The starting design is a 67-residue, three-helix minibinder that lays its second helix against a HEAT repeat-containing protein from Micromonosporaceae.

The starting binder: MDEETLRKFRIQLSALNKELDEALNNPKSTDAKITKIMYRIVRLYDDMPADLEEVKKAKKRIKKLLQ

The target: MLSDSQYTVVWDFLLGTRSEADTVAVLGADPRSDAEFLPGFLADTMHRRDADGVEAGLGLMARFDQLGPERVPVLCELLVAEWHHRHEDVARLLQQLADPAAVPALHRAAELDLPYLAYDGNRALSRKCMWALSDIRTGDAIAALESLARSPDLVVRDLAAYHLAKIRNGEPPSPASRRHRDR

Computed backbone of the complex, before any changes:
Amino acid sequence: MLSDSQYTVVWDFLLGTRSEADTVAVLGADPRSDAEFLPGFLADTMHRRDADGVEAGLGLMARFDQLGPERVPVLCELLVAEWHHRHEDVARLLQQLADPAAVPALHRAAELDLPYLAYDGNRALSRKCMWALSDIRTGDAIAALESLARSPDLVVRDLAAYHLAKIRNGEPPSPASRRHRDR
Amino acid sequence: MDEETLRKFRIQLSALNKELDEALNNPKSTDAKITKIMYRIVRLYDDMPADLEEVKKAKKRIKKLLQ
Repeated sequence: MLSDSQYTVVWDFLLGTRSEADTVAVLGADPRSDAEFLPGFLADTMHRRDADGVEAGLGLMARFDQLGPERVPVLCELLVAEWHHRHEDVARLLQQLADPAAVPALHRAAELDLPYLAYDGNRALSRKCMWALSDIRTGDAIAALESLARSPDLVVRDLAAYHLAKIRNGEPPSPASRRHRDR
Repeated sequence: MDEETLRKFRIQLSALNKELDEALNNPKSTDAKITKIMYRIVRLYDDMPADLEEVKKAKKRIKKLLQ
């Protein structure tokens, strides 16, 4: 649980106006070396349904280079949680990780109806989820795309069909996803 | 850039600019609230072409507020 003064420091850091060293001092932990900090922070964020905690936690994860396979479970929970506004960011992170464990969450999120994304019928999120499924490209991911290709929404159908054709034609996954998989 | 991406950006930027204006004019606003809104604006325009007029204006405003 961050205080208002700690949140101010985190936002300043993410803006680029405060040093990493000052931020670590204020947090009382260095996310690079304290393996419990980000999991503990995100678990508390999830428990309290704290939308600011989601945004701060994702920002800290990126800035401290802490995106990895161990994040997949919490990212999948966030992807389908309706109380925050960072779903498209979460979908992009799951695309980068390309972990097959994310397939059920990505499939569900492609069909969510989130009020804050209603301006385009939640299609921006659907698009990002399908890009992630296309990059995962396992049998389950292909089956999820095949299900989406039968959607009553024509735009969702066309995009799912595009990804299925891309996979069938042997086109490679996106560059960001390939870099994470090529360890 | 497609029209839907630009429309999304303009809607979101307009809402965040309004939120920032309201927060700056409210004496009860905390520093955390104001810096959070600034961060959201920066996140929004960092994904957009730098030559868009709305991006240039937002960058100039954020730079001035951070002085």

Every structure and binding effect described here is inferred by computation, and none is measured.

On binder helix 2, A32, K36, Y39 and V42 cover a patch built around target T8, W11, L14 and L15, while K36, R40 and R43 form salt bridges with the target acids D52, E55 and D89. On helix 1, R7 and K8 reach target Y119, and on helix 3, L66 rests against target T17. Residues belong to the binder unless marked as the target's. Each variant is built on and compared with the current lead, initially the starting design.

Does R61F leave predicted binding intact? No, it impairs it severely, and the variant cannot be placed reliably on the target. R61 sits on helix 3 with no lasting target contact, so the interface does not explain the loss. Trading a charged side chain for an aromatic ring may disturb the binder itself.

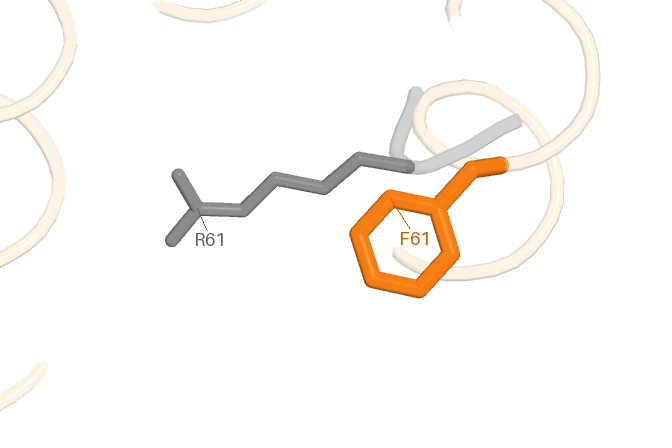
R61F laid onto the earlier pose, with the old side chain gray and the new orange; target residues, blue in close-ups, are too distant to appear. Throughout, dashed lines are the polar contacts of just the one model drawn; the discussion ignores those that don't recur across predictions.

Is A32H+Y39L expected to be affinity-enhancing, affinity-reducing or neutral? Strongly affinity-reducing, with no dependable binding arrangement. In the current lead, A32 tucks against target D4 and T8, and Y39 spans target W11, L14, L15 and E55. Histidine may crowd the first site and leucine underfill the second, but the effects of these helix 2 replacements cannot be separated.

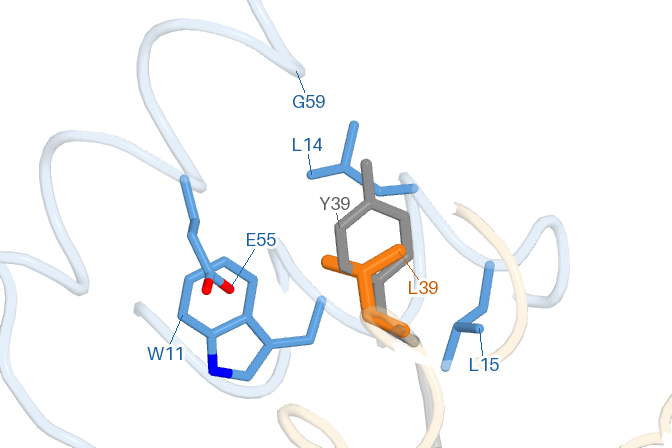
Y39L with target W11, L14, L15, E55 and G59.

What happens to modelled binding with I11K+D31E? It is roughly unchanged, and the starting design stays. I11 on helix 1 has no steady partner, and lysine there only grazes target Y119. On helix 2, E31 meets target T8 more fully than D31 does but brings its negative charge near target D12, so small gains and costs may cancel.

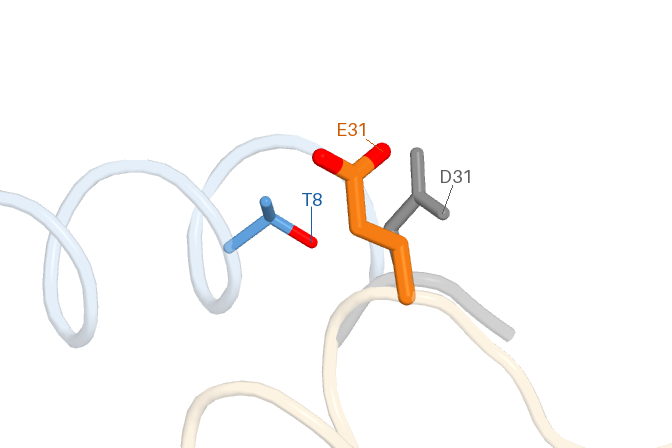
D31E beside target T8.

Does K8R+V42K weaken or strengthen predicted binding? It strengthens it, and this variant becomes the current lead. K8 pairs with target E88 and leans on target Y119. R8 keeps both contacts and adds a salt bridge to target D120, a hydrogen bond to target Y119 and contact with target A124. K42 lies against target L15, as valine does. Elsewhere, I11 and T35 gain contacts while L66 loosens. Arginine's broad charged tip, able to serve two acids, is a plausible cause, though neither replacement is tested alone.

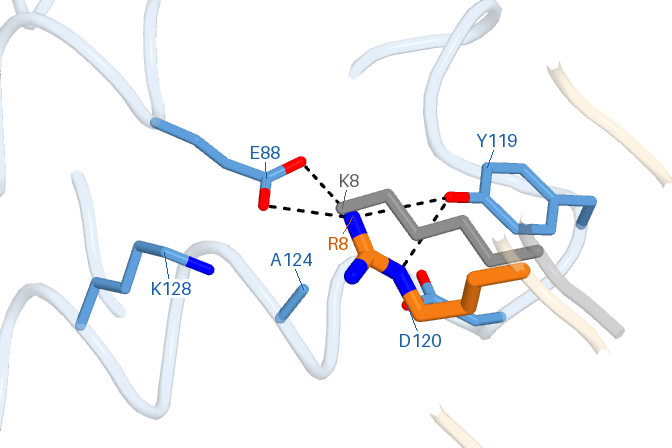
K8R among target E88, Y119, D120, A124 and K128.

Is binding expected to survive L66R? Yes, and it improves, so R66 joins the current lead. Near the end of helix 3, leucine only brushes target L15 and T17, whereas arginine forms a salt bridge with target D12. That charge pair apparently outweighs the contact T35 loses with the same acid.

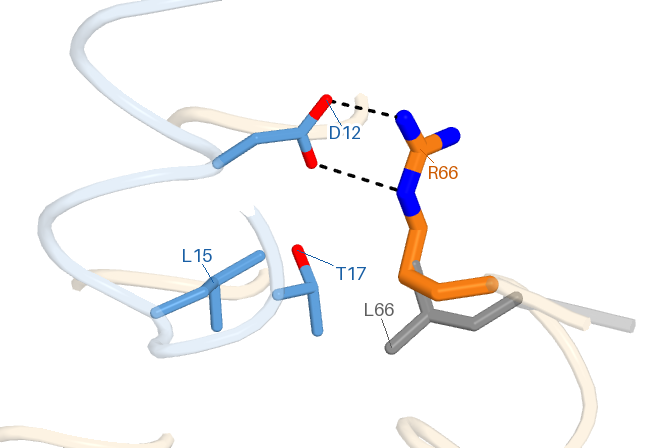
L66R with target D12, L15 and T17.

How should R8Q+R66E be classed, as raising, lowering or preserving predicted affinity? As lowering it. Q8 still lies against target Y119 and A124 and hydrogen-bonds to target D120, but a neutral amide cannot keep the salt bridges. E66 gives up target D12 and settles by target L15 and T17. Losing either positive charge could account for the decline.

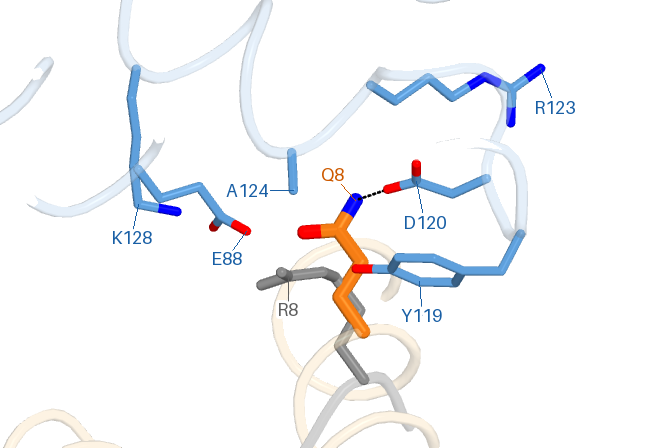
R8Q among target E88, Y119, D120, R123, A124 and K128.

What becomes of computed binding with K36P+R43E? It gets much weaker, and no reliable complex emerges. In the current lead, K36 lies along target W11 and pairs with target D52, while R43 pairs with target D89. Proline removes one charge and may strain helix 2, and glutamate reverses the other charge.

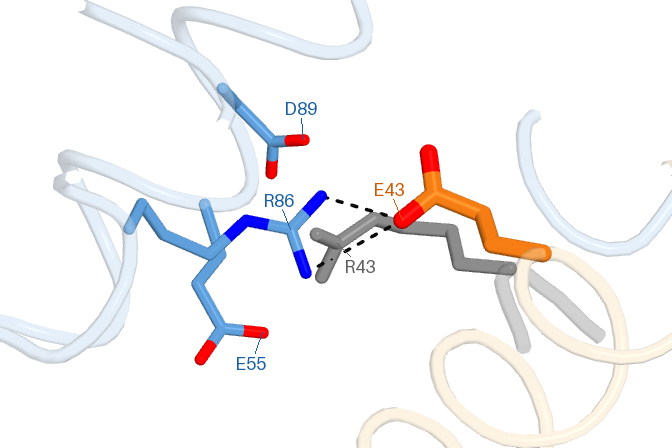
R43E with target E55, R86 and D89.

Is Y39R+R40K predicted to weaken or strengthen binding? To weaken it greatly, leaving the binder's placement uncertain. Y39R puts a charge where an aromatic ring covers target W11, L14 and L15, a likely mismatch for that greasy surface. R40K keeps the charge facing target D52 and E55 and looks milder, but its share is unknown.

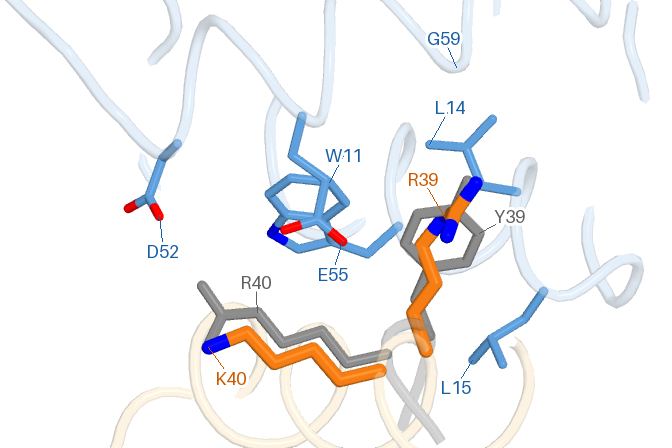
Y39R+R40K with target W11, L14, L15, D52, E55 and G59.

Does D31H+R43E preserve modelled binding? No, it impairs it badly. H31 rests on target T8, which D31 only skims. R43 pairs with target D89 while sitting near the like-charged target R86, and E43 reverses this, pairing with the arginine and facing the acid. Y39 also loses touch with target E55. The two salt bridges may not be equivalent, though the contacts do not fully explain so large a drop.

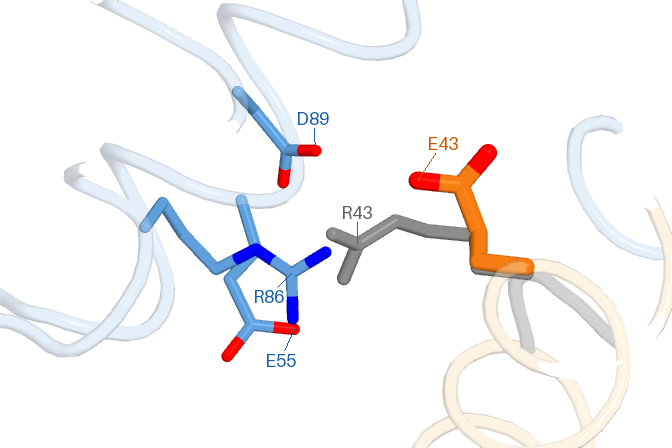
R43E beside target E55, R86 and D89.

Does R43N+R66Y count as enhancing, reducing or neutral for predicted affinity? Sharply reducing. The short, neutral N43 hardly reaches target R86 or D89. Y66 hydrogen-bonds to target D12 and spreads across target L15 and T17, but this added surface seems a poor exchange for a salt bridge at each position.

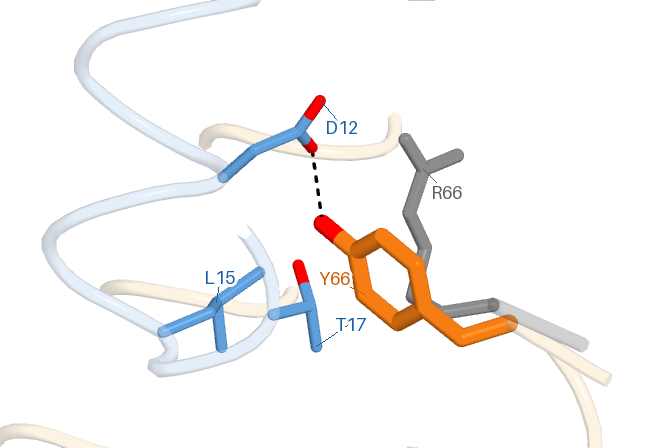
R66Y with target D12, L15 and T17.

What happens if we go with Q12V+K36W? Predicted binding gets far weaker, with no trustworthy fit to the target. On helix 1, valine cannot supply the side-chain chemistry of Q12, which hydrogen-bonds to target Y119. Tryptophan removes the charge that K36 offers target D52 and may be too bulky beside target W11. Either could be responsible.

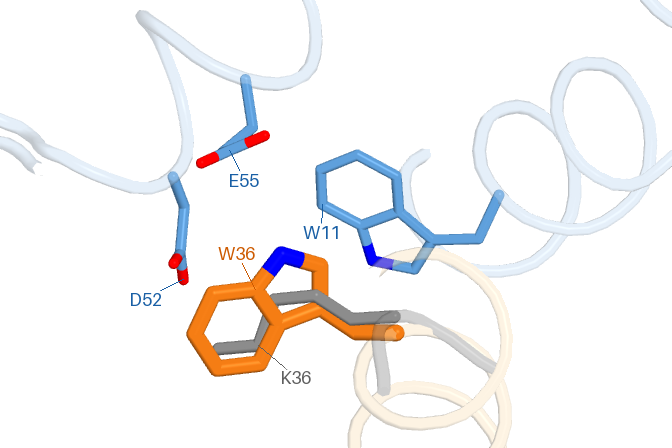
K36W with target W11, D52 and E55.

Does D47G+R66L loosen or tighten computed binding? It loosens it. D47 on helix 2 forms a salt bridge with target R92, whereas glycine has no stable contact and tends to destabilize helices. Restoring L66 trades the bridge to target D12 for contact with target T17, undoing an earlier gain, which may be explanation enough.

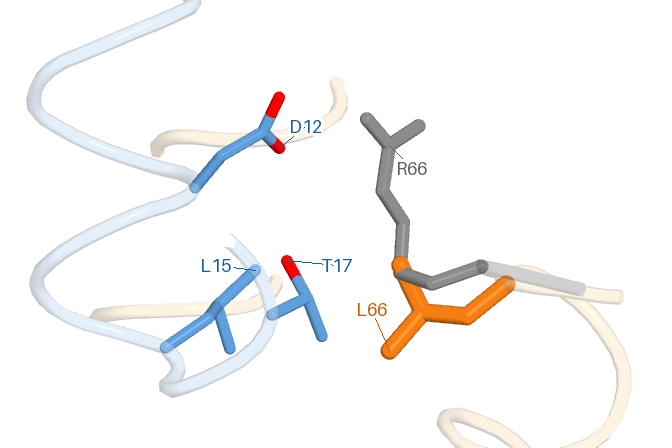
R66L with target D12, L15 and T17.

Does A58I leave predicted binding intact? Yes, essentially untouched, and the current lead stays as it is. Neither alanine nor isoleucine at this helix 3 position makes a persistent target contact, and the binder seems to accommodate the extra bulk.

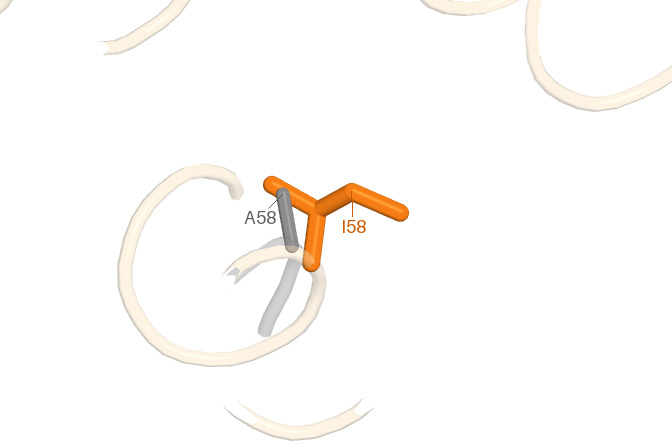
A58I, with no target residue near enough to draw.

Is K36P alone expected to enhance affinity, reduce it or be neutral? To reduce it. P36 still meets target W11 but loses the salt bridge to target D52, and proline also lacks the backbone hydrogen-bond donor that a helix uses. The decline is smaller than for K36P+R43E, which suggests that R43E does harm of its own.

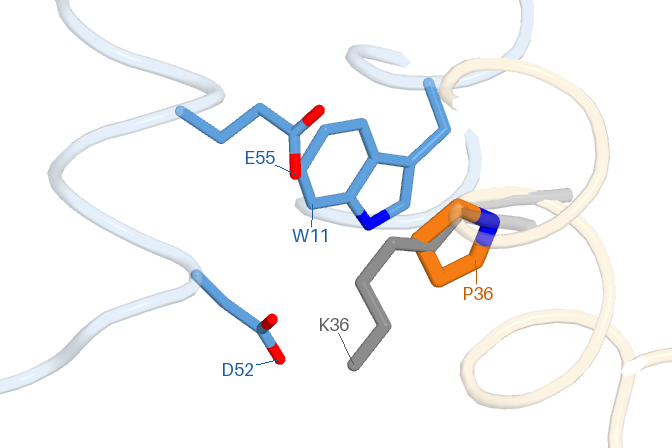
K36P with target W11, D52 and E55.

How does modelled binding respond to D47Y+R66E? It gets weaker. Y47 finds no steady partner in place of target R92, and E66 lies against target T17 without pairing with target D12. Every variant that removes R66 fares worse, consistent with a useful charge there, although each also carries a second replacement.

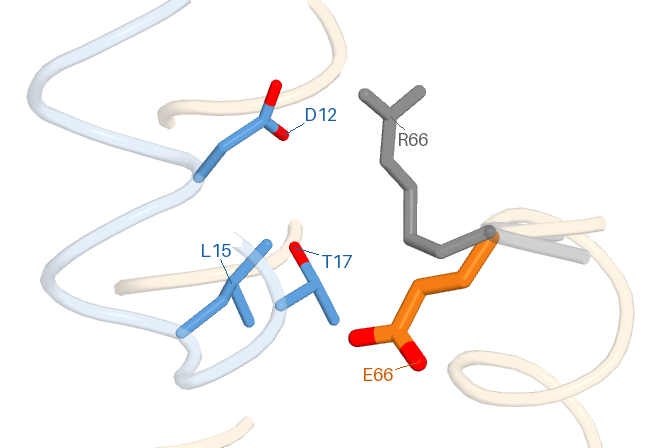
R66E with target D12, L15 and T17.

Does R40Q+A58I weaken or strengthen predicted binding? It strengthens it, and both replacements enter the current lead. I58 still has no steady target contact and is neutral alone, so R40Q probably deserves the credit. Yet Q40 only skims target E55 and R86, giving up salt bridges to target D52 and E55, and D47 loses its bridge to target R92. Relief of the repulsion between R40 and target R86 may help, but the contacts do not clearly explain the gain.

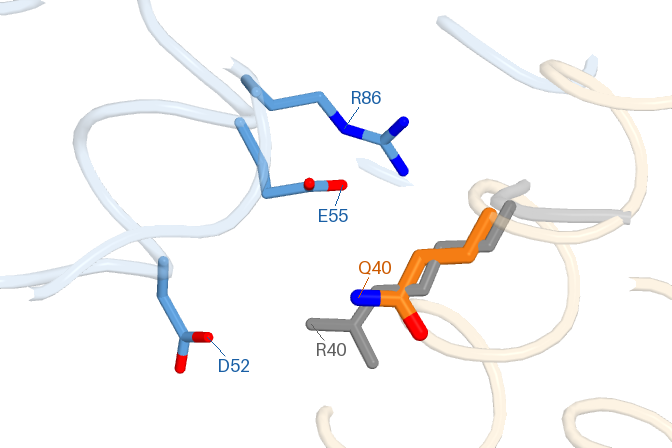
R40Q with target D52, E55 and R86.

Which describes K36R+M38G in the predictions: affinity-enhancing, affinity-reducing or neutral? Affinity-reducing, by a wide margin. R36 keeps lysine's contacts with target W11 and D52, including the salt bridge. M38 nestles against target L15, which glycine scarcely reaches. Lost nonpolar contact and a floppier helix 2 make M38G the likelier cause, though it is not tested alone.

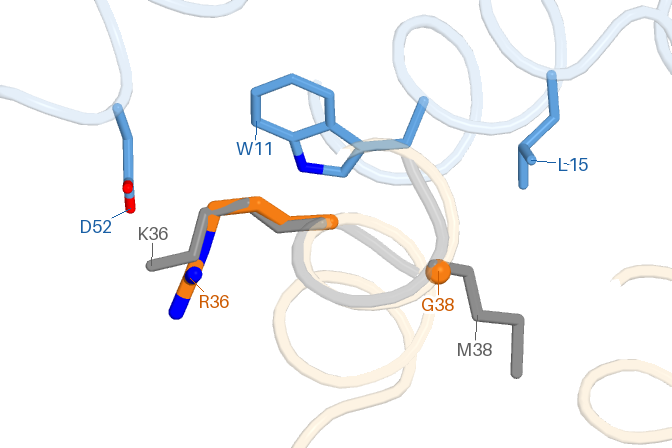
K36R+M38G with target W11, L15 and D52.

What happens to expected binding with K36N+K42M? It gets much weaker, and the complex cannot be modelled with confidence. Asparagine lacks the reach and charge that K36 brings to target W11 and D52. Methionine could plausibly lie against target L15 as K42 does, so suspicion falls on K36N, without proof.

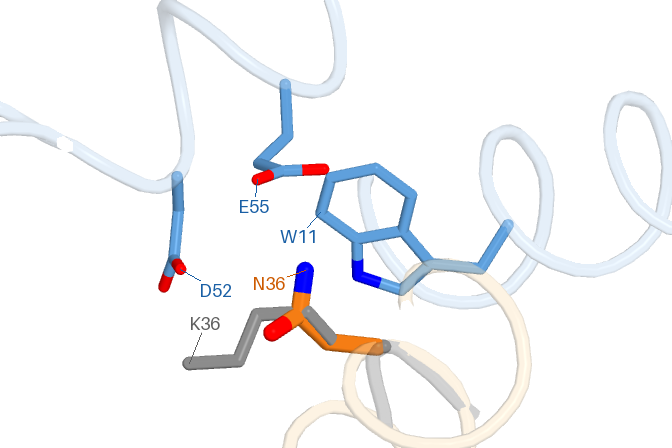
K36N with target W11, D52 and E55.

The best design overall carries K8R+R40Q+V42K+A58I+L66R. It is predicted to bind far better than the start, and its interface is modelled with confidence.

Its sequence: MDEETLRRFRIQLSALNKELDEALNNPKSTDAKITKIMYQIKRLYDDMPADLEEVKKIKKRIKKLRQ

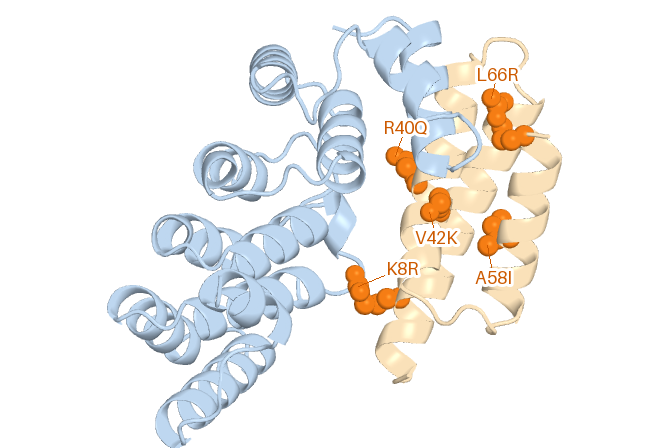
The whole final complex, with the target pale blue, the binder pale orange and the side chains that differ from the start as orange spheres.

The predictions favor a binder whose second helix covers the nonpolar patch at target W11, L14 and L15. An aromatic Y39 sits at the center, supported by T35, M38 and the hydrocarbon stems of K36 and K42, with a small A32 close against target D4 and T8. Around that patch they favor long, positive side chains matched to particular acids: R8 to target E88 and D120, K36 to target D52, R43 to target D89 and R66 to target D12. R8 and I11 also rest against target Y119.

More positive charge is not always preferred, since neutral glutamine appears to suit position 40, near target R86, better than arginine does. The predictions argue against proline or glycine in helix 2, against neutralizing or reversing the matched charges, and against giving up the ring at position 39, though much of that evidence comes from paired replacements. They also favor arginine over phenylalanine at position 61, so a residue can matter even without a steady target contact.